# Antibody Fv design against an Xre/MbcA/ParS-like antitoxin

The target is the antitoxin Xre/MbcA/ParS-like toxin-binding domain-containing protein from Alphaproteobacteria.

Target sequence (residues unprefixed): MDKHPGSSNSSSAARTAIARFAPANRRRLSGASLRTFVVIANHWGLTEKQRRLILGNPARSTYQGWVKKAREHRDITLSSDILVRISAIFGIHLGLRTLFGEEQEGVAWLRRPHGARVFGGAAPIDLITGGTQEALMTVRRFIDAARGGLYMSPSSDEGDWPPYDDSEIIFVDREE

Starting Fv (heavy H:, light L:, each numbered sequentially): VH: EVQLLESGGGLVQPGGSLRLSCAASGFTFSDLPMSWVRQAPGKGLEWVSAISDDGGSTYYADSVKGRFTISRDNSKNTLYLQMNSLRAEDTAVYYCAKLTYVNSYWGQGTLVTVSS VL: DIQMTQSPSSLSASVGDRVTITCRASQSIGESLNWYQQKPGKAPKLLIYAASSLQSGVPSRFSGSGSGTDFTLTISSLQPEDFATYYCQQFGKGLRTTFGQGTKVEIK

Co-folded model of the target and the binder:
């Protein structure tokens, strides 16, 4: 049975999103989320410009300041928009791990042009790094649908935000 | 690499029972729904059953509903199909399948023959 | 359930021929359609996903097109190894995935 879209679902989802990204929750989530984003971005081979575009194109110094604070486990509170964008990256990453047996295959899929209408002959990475939240969510929704559609268990994002804890984060120094 | 290995097929009399197993590896089994698809000799593919990633929802083709039970054990990365009240028309190769829109994968199948 | 109707049921063609197989859905499924190749004694192998996207490792002579209800698999220049049965599969709507009845391609 397909889920019936309705105004109550829209209102509930909006209230859940507001509660999920209330200032206290954003403060709790931001450091770990950004650290995990950096690890995923490293695995995907993203340039700093591409990383900033994913996050809504903050100034380079602002982005570098966020990453430094996150790496040092100093307090940081990212905006709701940035956390939604990072969440989309997490969903794509997890979906690729589920769909492909090796991480390199999933990354190669992201970089290969695809004929599906949603991609129009472009590579999924081009949408992901295009700068808009809508393009990110387009790829996220494609990956979610590709995992099995109606046979997946109901999403918990209509009730609770699933936190990412440090045990699931592959922490990699940005170094040089 | 994804691997799916079916076992438990064989010859059984009408009205009998058989339990199929499918050992999965090379992907996070608990994150995906799984399916059984069968193919009678010389015939096309017929979806039989599916189970949600956490096992909470099960789905059956009308031809097997009430007789077959799909289940999974995520701690053992194993998919099962319990087949009861078997009929001659259930004779088929049974495939365990990771039916994902992108990068779907199938086992090699196990033959079930229902014959008196 | 969404019914998938393949045409033709079988065909004979020579090496080098262009082969076209069609699949029709009983209601719109967008682009949520896969094509599989199955050789005797083997499990199905994914060729095309999302109606037109070529799976990795599949030769470029295979292509897919269509959206909504009408879909086509094309083999531009048939090779001896393309002797097989081809199936479409829908993921678009309903509680159940469904397959077309198959198209057997025989080499003359």
């Amino acid at each position: 049975m397909d889920k019936h879209p309705g105004s109550s679902n829209s209102s509930s989802a909006a209230r859940t999103a507001i509660a999920r990204f209330a200032p206290a929750n954003r403060r709790r989530l931001s450091g770990a989320s950004l650290r995990t984003f950096v690890v995923i971005a490293n695995h995907w081979g993203l340039t700093e410009k591409q990383r900033r575009l994913i996050l809504g194109n903050p100034a380079r110094s602002t982005y570098q300041g966020w990453v430094k604070k996150a790496r040092e486990h100093r307090d940081i509170t990212l905006s709701s928009d940035i956390l939604v964008r990072i969440s989309a990256i997490f969903g794509i990453h997890l979906g690729l791990r589920t769909l492909f047996g090796e991480e390199q295959e999933g990354v190669a899929w992201l970089r290969r042009p695809h004929g599906a209408r949603v991609f129009g002959g472009a590579a999924p990475i081009d949408l992901i790094t295009g700068g808009t939240q809508e393009a990110l969510m387009t790829v996220r929704r494609f990956i979610d649908a590709a995992r099995g559609g109606l046979y997946m268990s109901p999403s918990s994002d209509e009730g609770d935000w699933p936190p990412y804890d440090d045990s699931e984060i592959i922490f990699v120094d940005r170094e040089e | 690499e994804v691997q799916l290995l079916e076992s438990g097929g064989g010859l059984v009399q009408p009205g009998g029972s058989l339990r199929l197993s499918c050992a999965a590896s090379g992907f996070t089994f608990s994150d995906l729904p799984m399916s059984w698809v069968r193919q009678a000799p010389g015939k096309g593919l017929e979806w039989v059953s599916a189970i949600s990633d956490d096992g909470g929802s099960t789905y059956y083709a009308d031809s097997v509903k009430g007789r077959f039970t799909i289940s999974r054990d995520n701690s053992k990365n194993t998919l099962y199909l319990q087949m009861n009240s078997l009929r001659a028309e259930d004779t088929a190769v049974y495939y365990c399948a990771k039916l994902t829109y992108v990068n779907s994968y199938w086992g090699q199948g196990t033959l079930v023959t229902v014959s008196s | 359930d969404i019914q998938m109707t393949q045409s033709p049921s079988s065909l004979s063609a020579s090496v080098g021929d262009r082969v076209t197989i069609t699949c029709r859905a009983s209601q719109s499924i967008g682009e949520s359609l896969n094509w599989y190749q199955q050789k005797p004694g083997k499990a199905p192998k994914l060729l095309i996903y999302a109606a037109s996207s070529l799976q990795s490792g599949v030769p470029s002579r295979f292509s897919g097109s269509g959206s909504g209800t009408d879909f086509t698999l094309t083999i531009s220049s048939l090779q001896p190894e393309d002797f097989a049965t081809y199936y479409c599969q829908q993921f678009g709507k309903g509680l159940r995935t469904t397959f077309g009845q198959g198209t057997k391609v025989e080499i003359k």

All structures and binding effects here are computed estimates that only experiments could confirm.

## 1. H:D54S + L:E31D

The swaps H:D54S + L:E31D are predicted to impair binding, so the starting design remains the incumbent. Originally, H:D54 in CDR-H2 only grazes S153, while L:E31 in CDR-L1 lies against R117, forming a salt bridge and a hydrogen bond to its backbone. The variant cannot be placed reliably. The shorter aspartate may reach R117 less well, but neither swap is isolated.

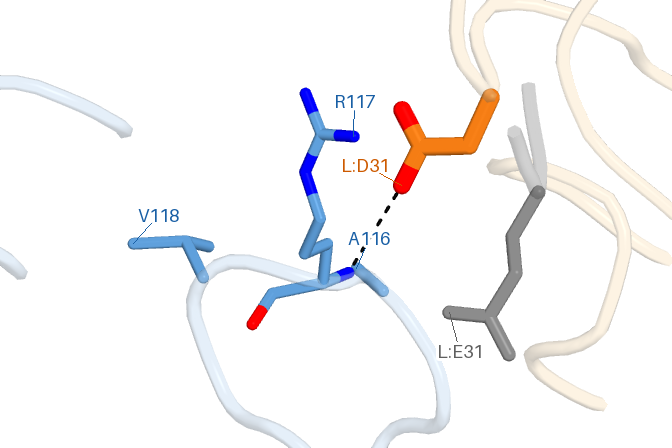
L:E31D near A116, R117 and V118, with the old side chain gray, the new one orange and target residues blue. Throughout, dashed lines are the polar contacts of just the one model drawn; the text follows the consensus of the predictions, so the two can differ.

## 2. H:Y101L + H:N103A

Predicted binding is about unchanged by H:Y101L + H:N103A in CDR-H3, and neither is kept. Leucine retains the packing against F142 and A146 but loses the backbone hydrogen bond with A146. Alanine still meets F100 but gives up the bond to the L99 backbone, and H:D53 leaves M152. The contacts do not explain why these losses cost so little.

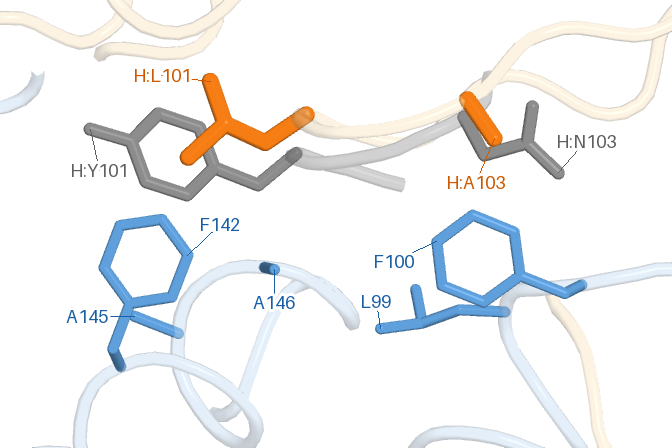
H:Y101L + H:N103A with L99, F100, F142 and A146.

## 3. H:D31R + L:Y49W + L:L54I

Together, H:D31R + L:Y49W + L:L54I are predicted to improve binding, and this design becomes the incumbent. Framework residue L:Y49 hydrogen-bonds to W109 and H114; tryptophan instead rests against both, plus A116 and F142. L:I54 in CDR-L2 newly brushes R112. In CDR-H1, H:D31R trades contact with T98 for a positive charge near R147, while H:V102 loses A146 and L:S52 loses its bond to G115. The larger ring plausibly suits this aromatic patch, though no swap can be credited alone.

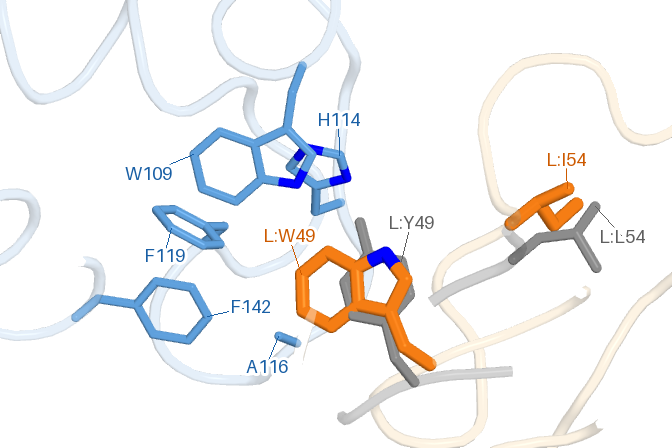
L:Y49W + L:L54I with W109, H114, A116, F119 and F142.

## 4. H:Y101L

Alone, H:Y101L leaves the design about as likely to bind, by the model, and the incumbent stays. Leucine preserves the packing and backbone bond with A146 and adds F142. H:V102 regains A146 and L:S52 regains G115, but L:W49 and L:A50 leave A116, and H:Y105 loses its hydrogen bond to E105. A nonaromatic hydrophobic side chain seems sufficient in this pose.

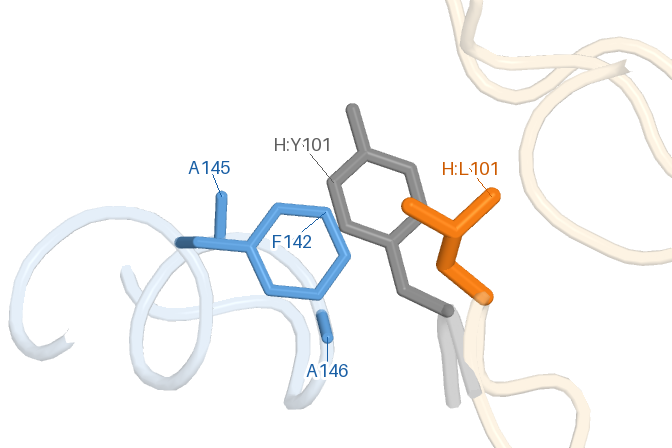
H:Y101L beside F142, A145 and A146.

## 5. H:V102W

H:V102W is predicted to destabilize the complex severely and is dropped. This CDR-H3 valine nestles among L99, F100, W109 and F142. With tryptophan, the model finds no dependable binding arrangement. The likely reason is size: a hydrophobic pocket that fits valine may have no room for an indole ring.

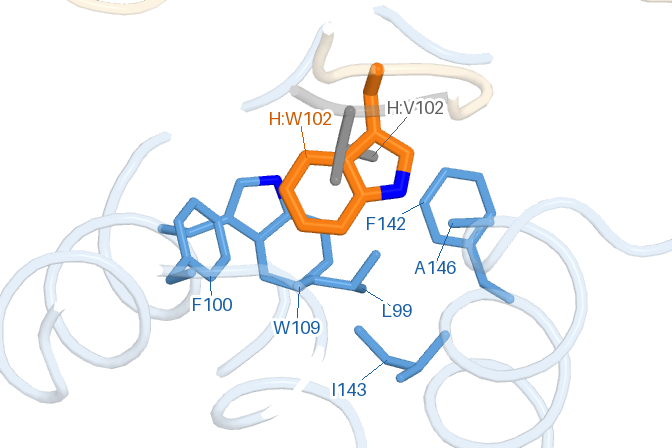
H:V102W with L99, F100, W109, F142, I143 and A146.

## 6. H:Y59R + H:Y105R + L:E31L

With H:Y59R + H:Y105R + L:E31L, the design is far less likely to bind, by the model, so the incumbent stands. Beforehand, H:Y59 in CDR-H2 leans on Y151, and H:Y105 in CDR-H3 hydrogen-bonds to E105 and the G101 backbone. L:E31 contacts A116 and R117 and bonds to the R117 backbone, which a leucine side chain cannot do. The variant's placement is uncertain, and the loss cannot be assigned to one swap.

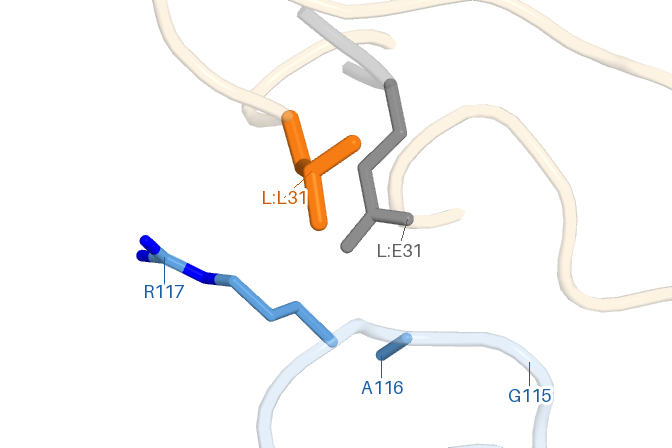
L:E31L near G115, A116 and R117.

## 7. H:G26H + H:L99G

The pair H:G26H + H:L99G is predicted to impair binding sharply and is not kept. H:G26 in CDR-H1 only skims G101, and H:L99 in CDR-H3 has no consistent target contact, yet the variant has no trustworthy pose. Direct contacts do not explain this. Removing or adding glycine changes backbone freedom, so altered loop shape is one possibility.

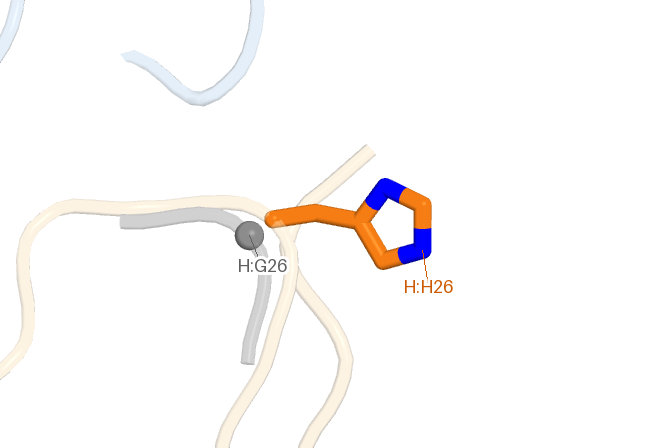
H:G26H, with the variant laid onto the earlier pose and no target residue close enough to draw.

## 8. H:N103S + L:F91R

H:N103S + L:F91R is predicted to stabilize the complex, and both swaps enter the incumbent. Where H:N103 only rests against F100, serine also hydrogen-bonds to the L99 backbone. In CDR-L3, L:F91 makes no lasting contact, whereas arginine just reaches G149. The pose shifts too, so the gain could come from either swap or from how they reseat the Fv together.

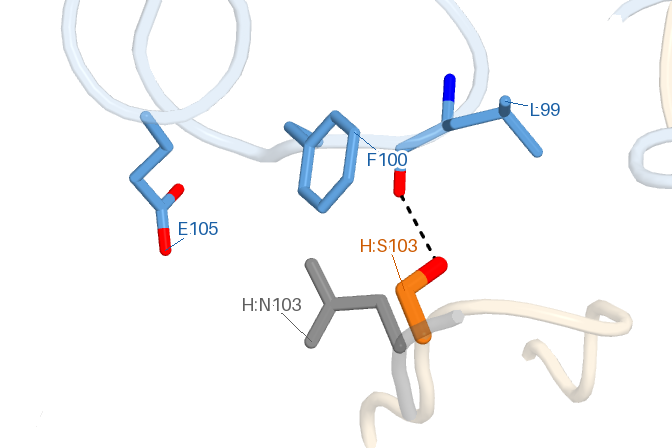
H:N103S with L99, F100 and E105.

## 9. L:S53M + L:G92D

The model rates L:S53M + L:G92D as much less likely to bind, leaving the incumbent in place. L:S53 in CDR-L2 hydrogen-bonds to the backbone of G115 and A116, while L:G92 in CDR-L3 has no regular partner. No convincing complex emerges for the variant. Losing the serine hydroxyl may be responsible, although replacing glycine could also strain CDR-L3.

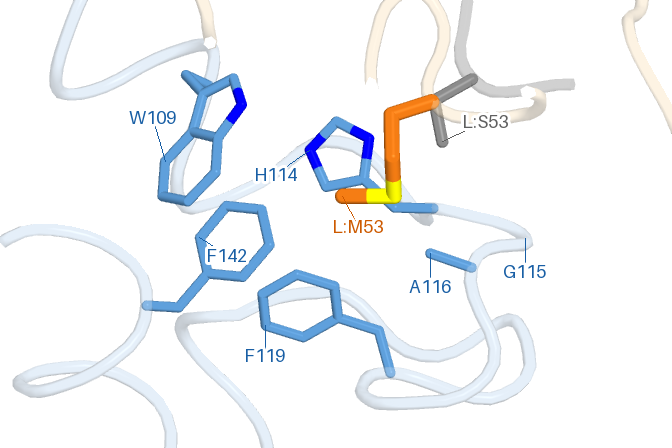
L:S53M with W109, H114, G115, A116, F119 and F142.

## 10. L:G30D

The single swap L:G30D is predicted to improve binding and is carried forward. Glycine at this CDR-L1 position has no persistent contact; aspartate forms a salt bridge with R117, which neighboring L:E31 also engages. H:Y101 additionally picks up L150. Charge pairing is the simplest explanation for the gain.

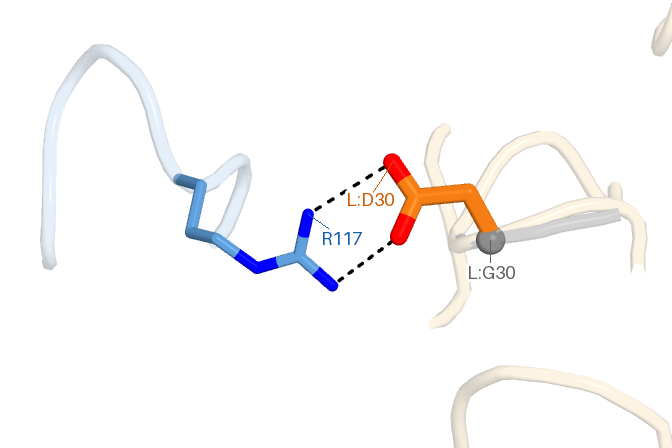
L:G30D and R117, with the old binder laid onto the variant's pose.

## 11. H:S103T + L:A50G

Combining H:S103T + L:A50G is predicted to destabilize the complex, so neither is adopted. Threonine keeps serine's contacts with L99 and F100, but glycine in CDR-L2 lacks the methyl group that meets A116. The pose moves: H:Y101 loses L150 and Y151, and H:V102 loses F100, although L:L95 gains Y151. Either the added or the missing methyl could drive this rearrangement.

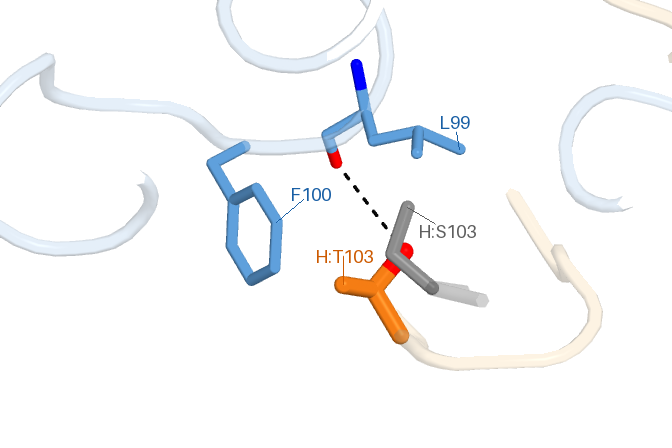
H:S103T beside L99 and F100.

## 12. L:E31D

On its own, L:E31D is predicted to impair binding, and the incumbent keeps glutamate. Aspartate still bonds to the R117 backbone but no longer lies against A116 and R117. The Fv shifts, and H:Y101 parts from L150 and Y151. Since charge is unchanged, side-chain length appears to matter, consistent with design 1.

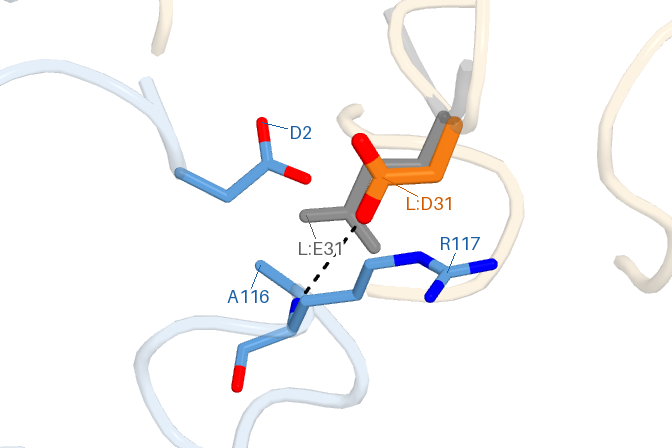
L:E31D with D2, A116 and R117, the old binder laid onto the variant's pose.

## 13. H:R31A + H:Y105F + L:D30G

A design carrying H:R31A + H:Y105F + L:D30G is less likely to bind, by the model, and is set aside. In the incumbent, H:R31 remains near R147 but also forms a salt bridge with E168; alanine merely brushes T98 and R147. Phenylalanine keeps F100 but lacks the hydroxyl for bonding to G101 and E105. Glycine forfeits the R117 salt bridge, and packing with R147, L150 and W109 thins elsewhere. Undoing design 10 probably contributes, while the other swaps' shares are unknown.

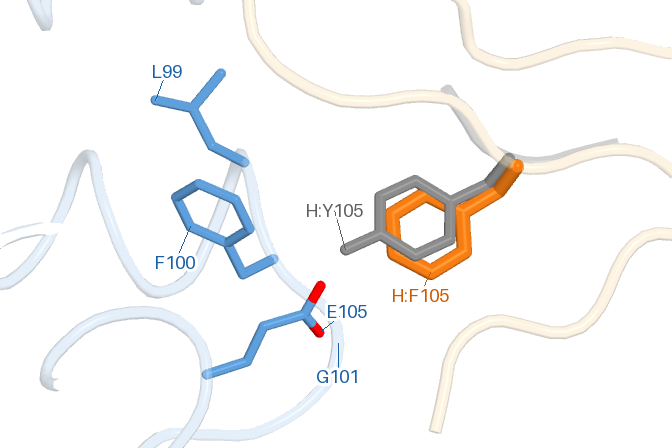
H:Y105F with L99, F100, G101 and E105.

## 14. H:Y101R + L:D30Q

H:Y101R + L:D30Q is predicted to destabilize the complex, and the incumbent holds. Arginine retains F142, A146 and the backbone bond, but loses tyrosine's contacts with G149, L150 and Y151. Neutral glutamine only skims R117. The pose also changes, and H:Y105 leaves F100. Reduced packing and the missing salt bridge are both plausible causes.

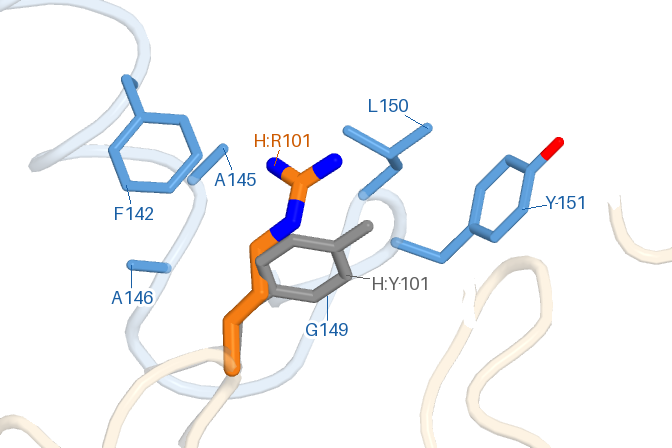
H:Y101R with F142, A146, G149, L150 and Y151.

## The resulting design

The best overall is design 10, carrying H:D31R + H:N103S + L:G30D + L:Y49W + L:L54I + L:F91R. By the model, it is far more likely to bind than the start, and its interface is predicted with confidence.

Final sequence: VH: EVQLLESGGGLVQPGGSLRLSCAASGFTFSRLPMSWVRQAPGKGLEWVSAISDDGGSTYYADSVKGRFTISRDNSKNTLYLQMNSLRAEDTAVYYCAKLTYVSSYWGQGTLVTVSS VL: DIQMTQSPSSLSASVGDRVTITCRASQSIDESLNWYQQKPGKAPKLLIWAASSIQSGVPSRFSGSGSGTDFTLTISSLQPEDFATYYCQQRGKGLRTTFGQGTKVEIK

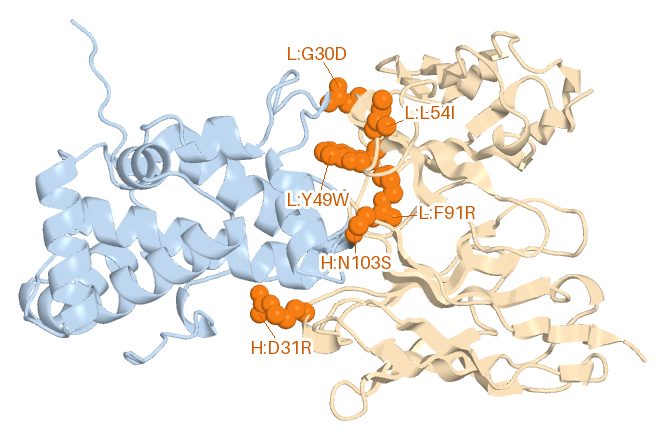
The whole final complex, target pale blue and binder pale orange, with side chains that differ from the start as orange spheres.

## What this target wants from a binder

The predictions favor a hydrophobic center spanning L99, F100, W109 and F142. Compact H:V102 fits there, with L:W49 covering the adjoining aromatic patch. H:Y101 extends from F142 to Y151, although leucine serves about equally in earlier poses.

Around this center, the favored designs hydrogen-bond to the target's backbone through H:K98, H:S103, H:Y105 and L:S53. At R117 they favor two acidic side chains, each supported by a single swap: L:D30 for the salt bridge and the longer L:E31 for packing. H:R31 pairs with E168 and L:R91 ultimately bonds to the G149 backbone, but their benefit, like that of L:W49, L:I54 and H:S103, is seen only in combinations.

The predictions argue against a bulky ring replacing H:V102 and against shortening L:E31. On the less direct evidence of combined swaps, they also discourage neutralizing L:D30, removing the L:S53 hydroxyl or L:A50 methyl, replacing interface tyrosines with arginine, and assuming that loop residues without target contacts are free to change.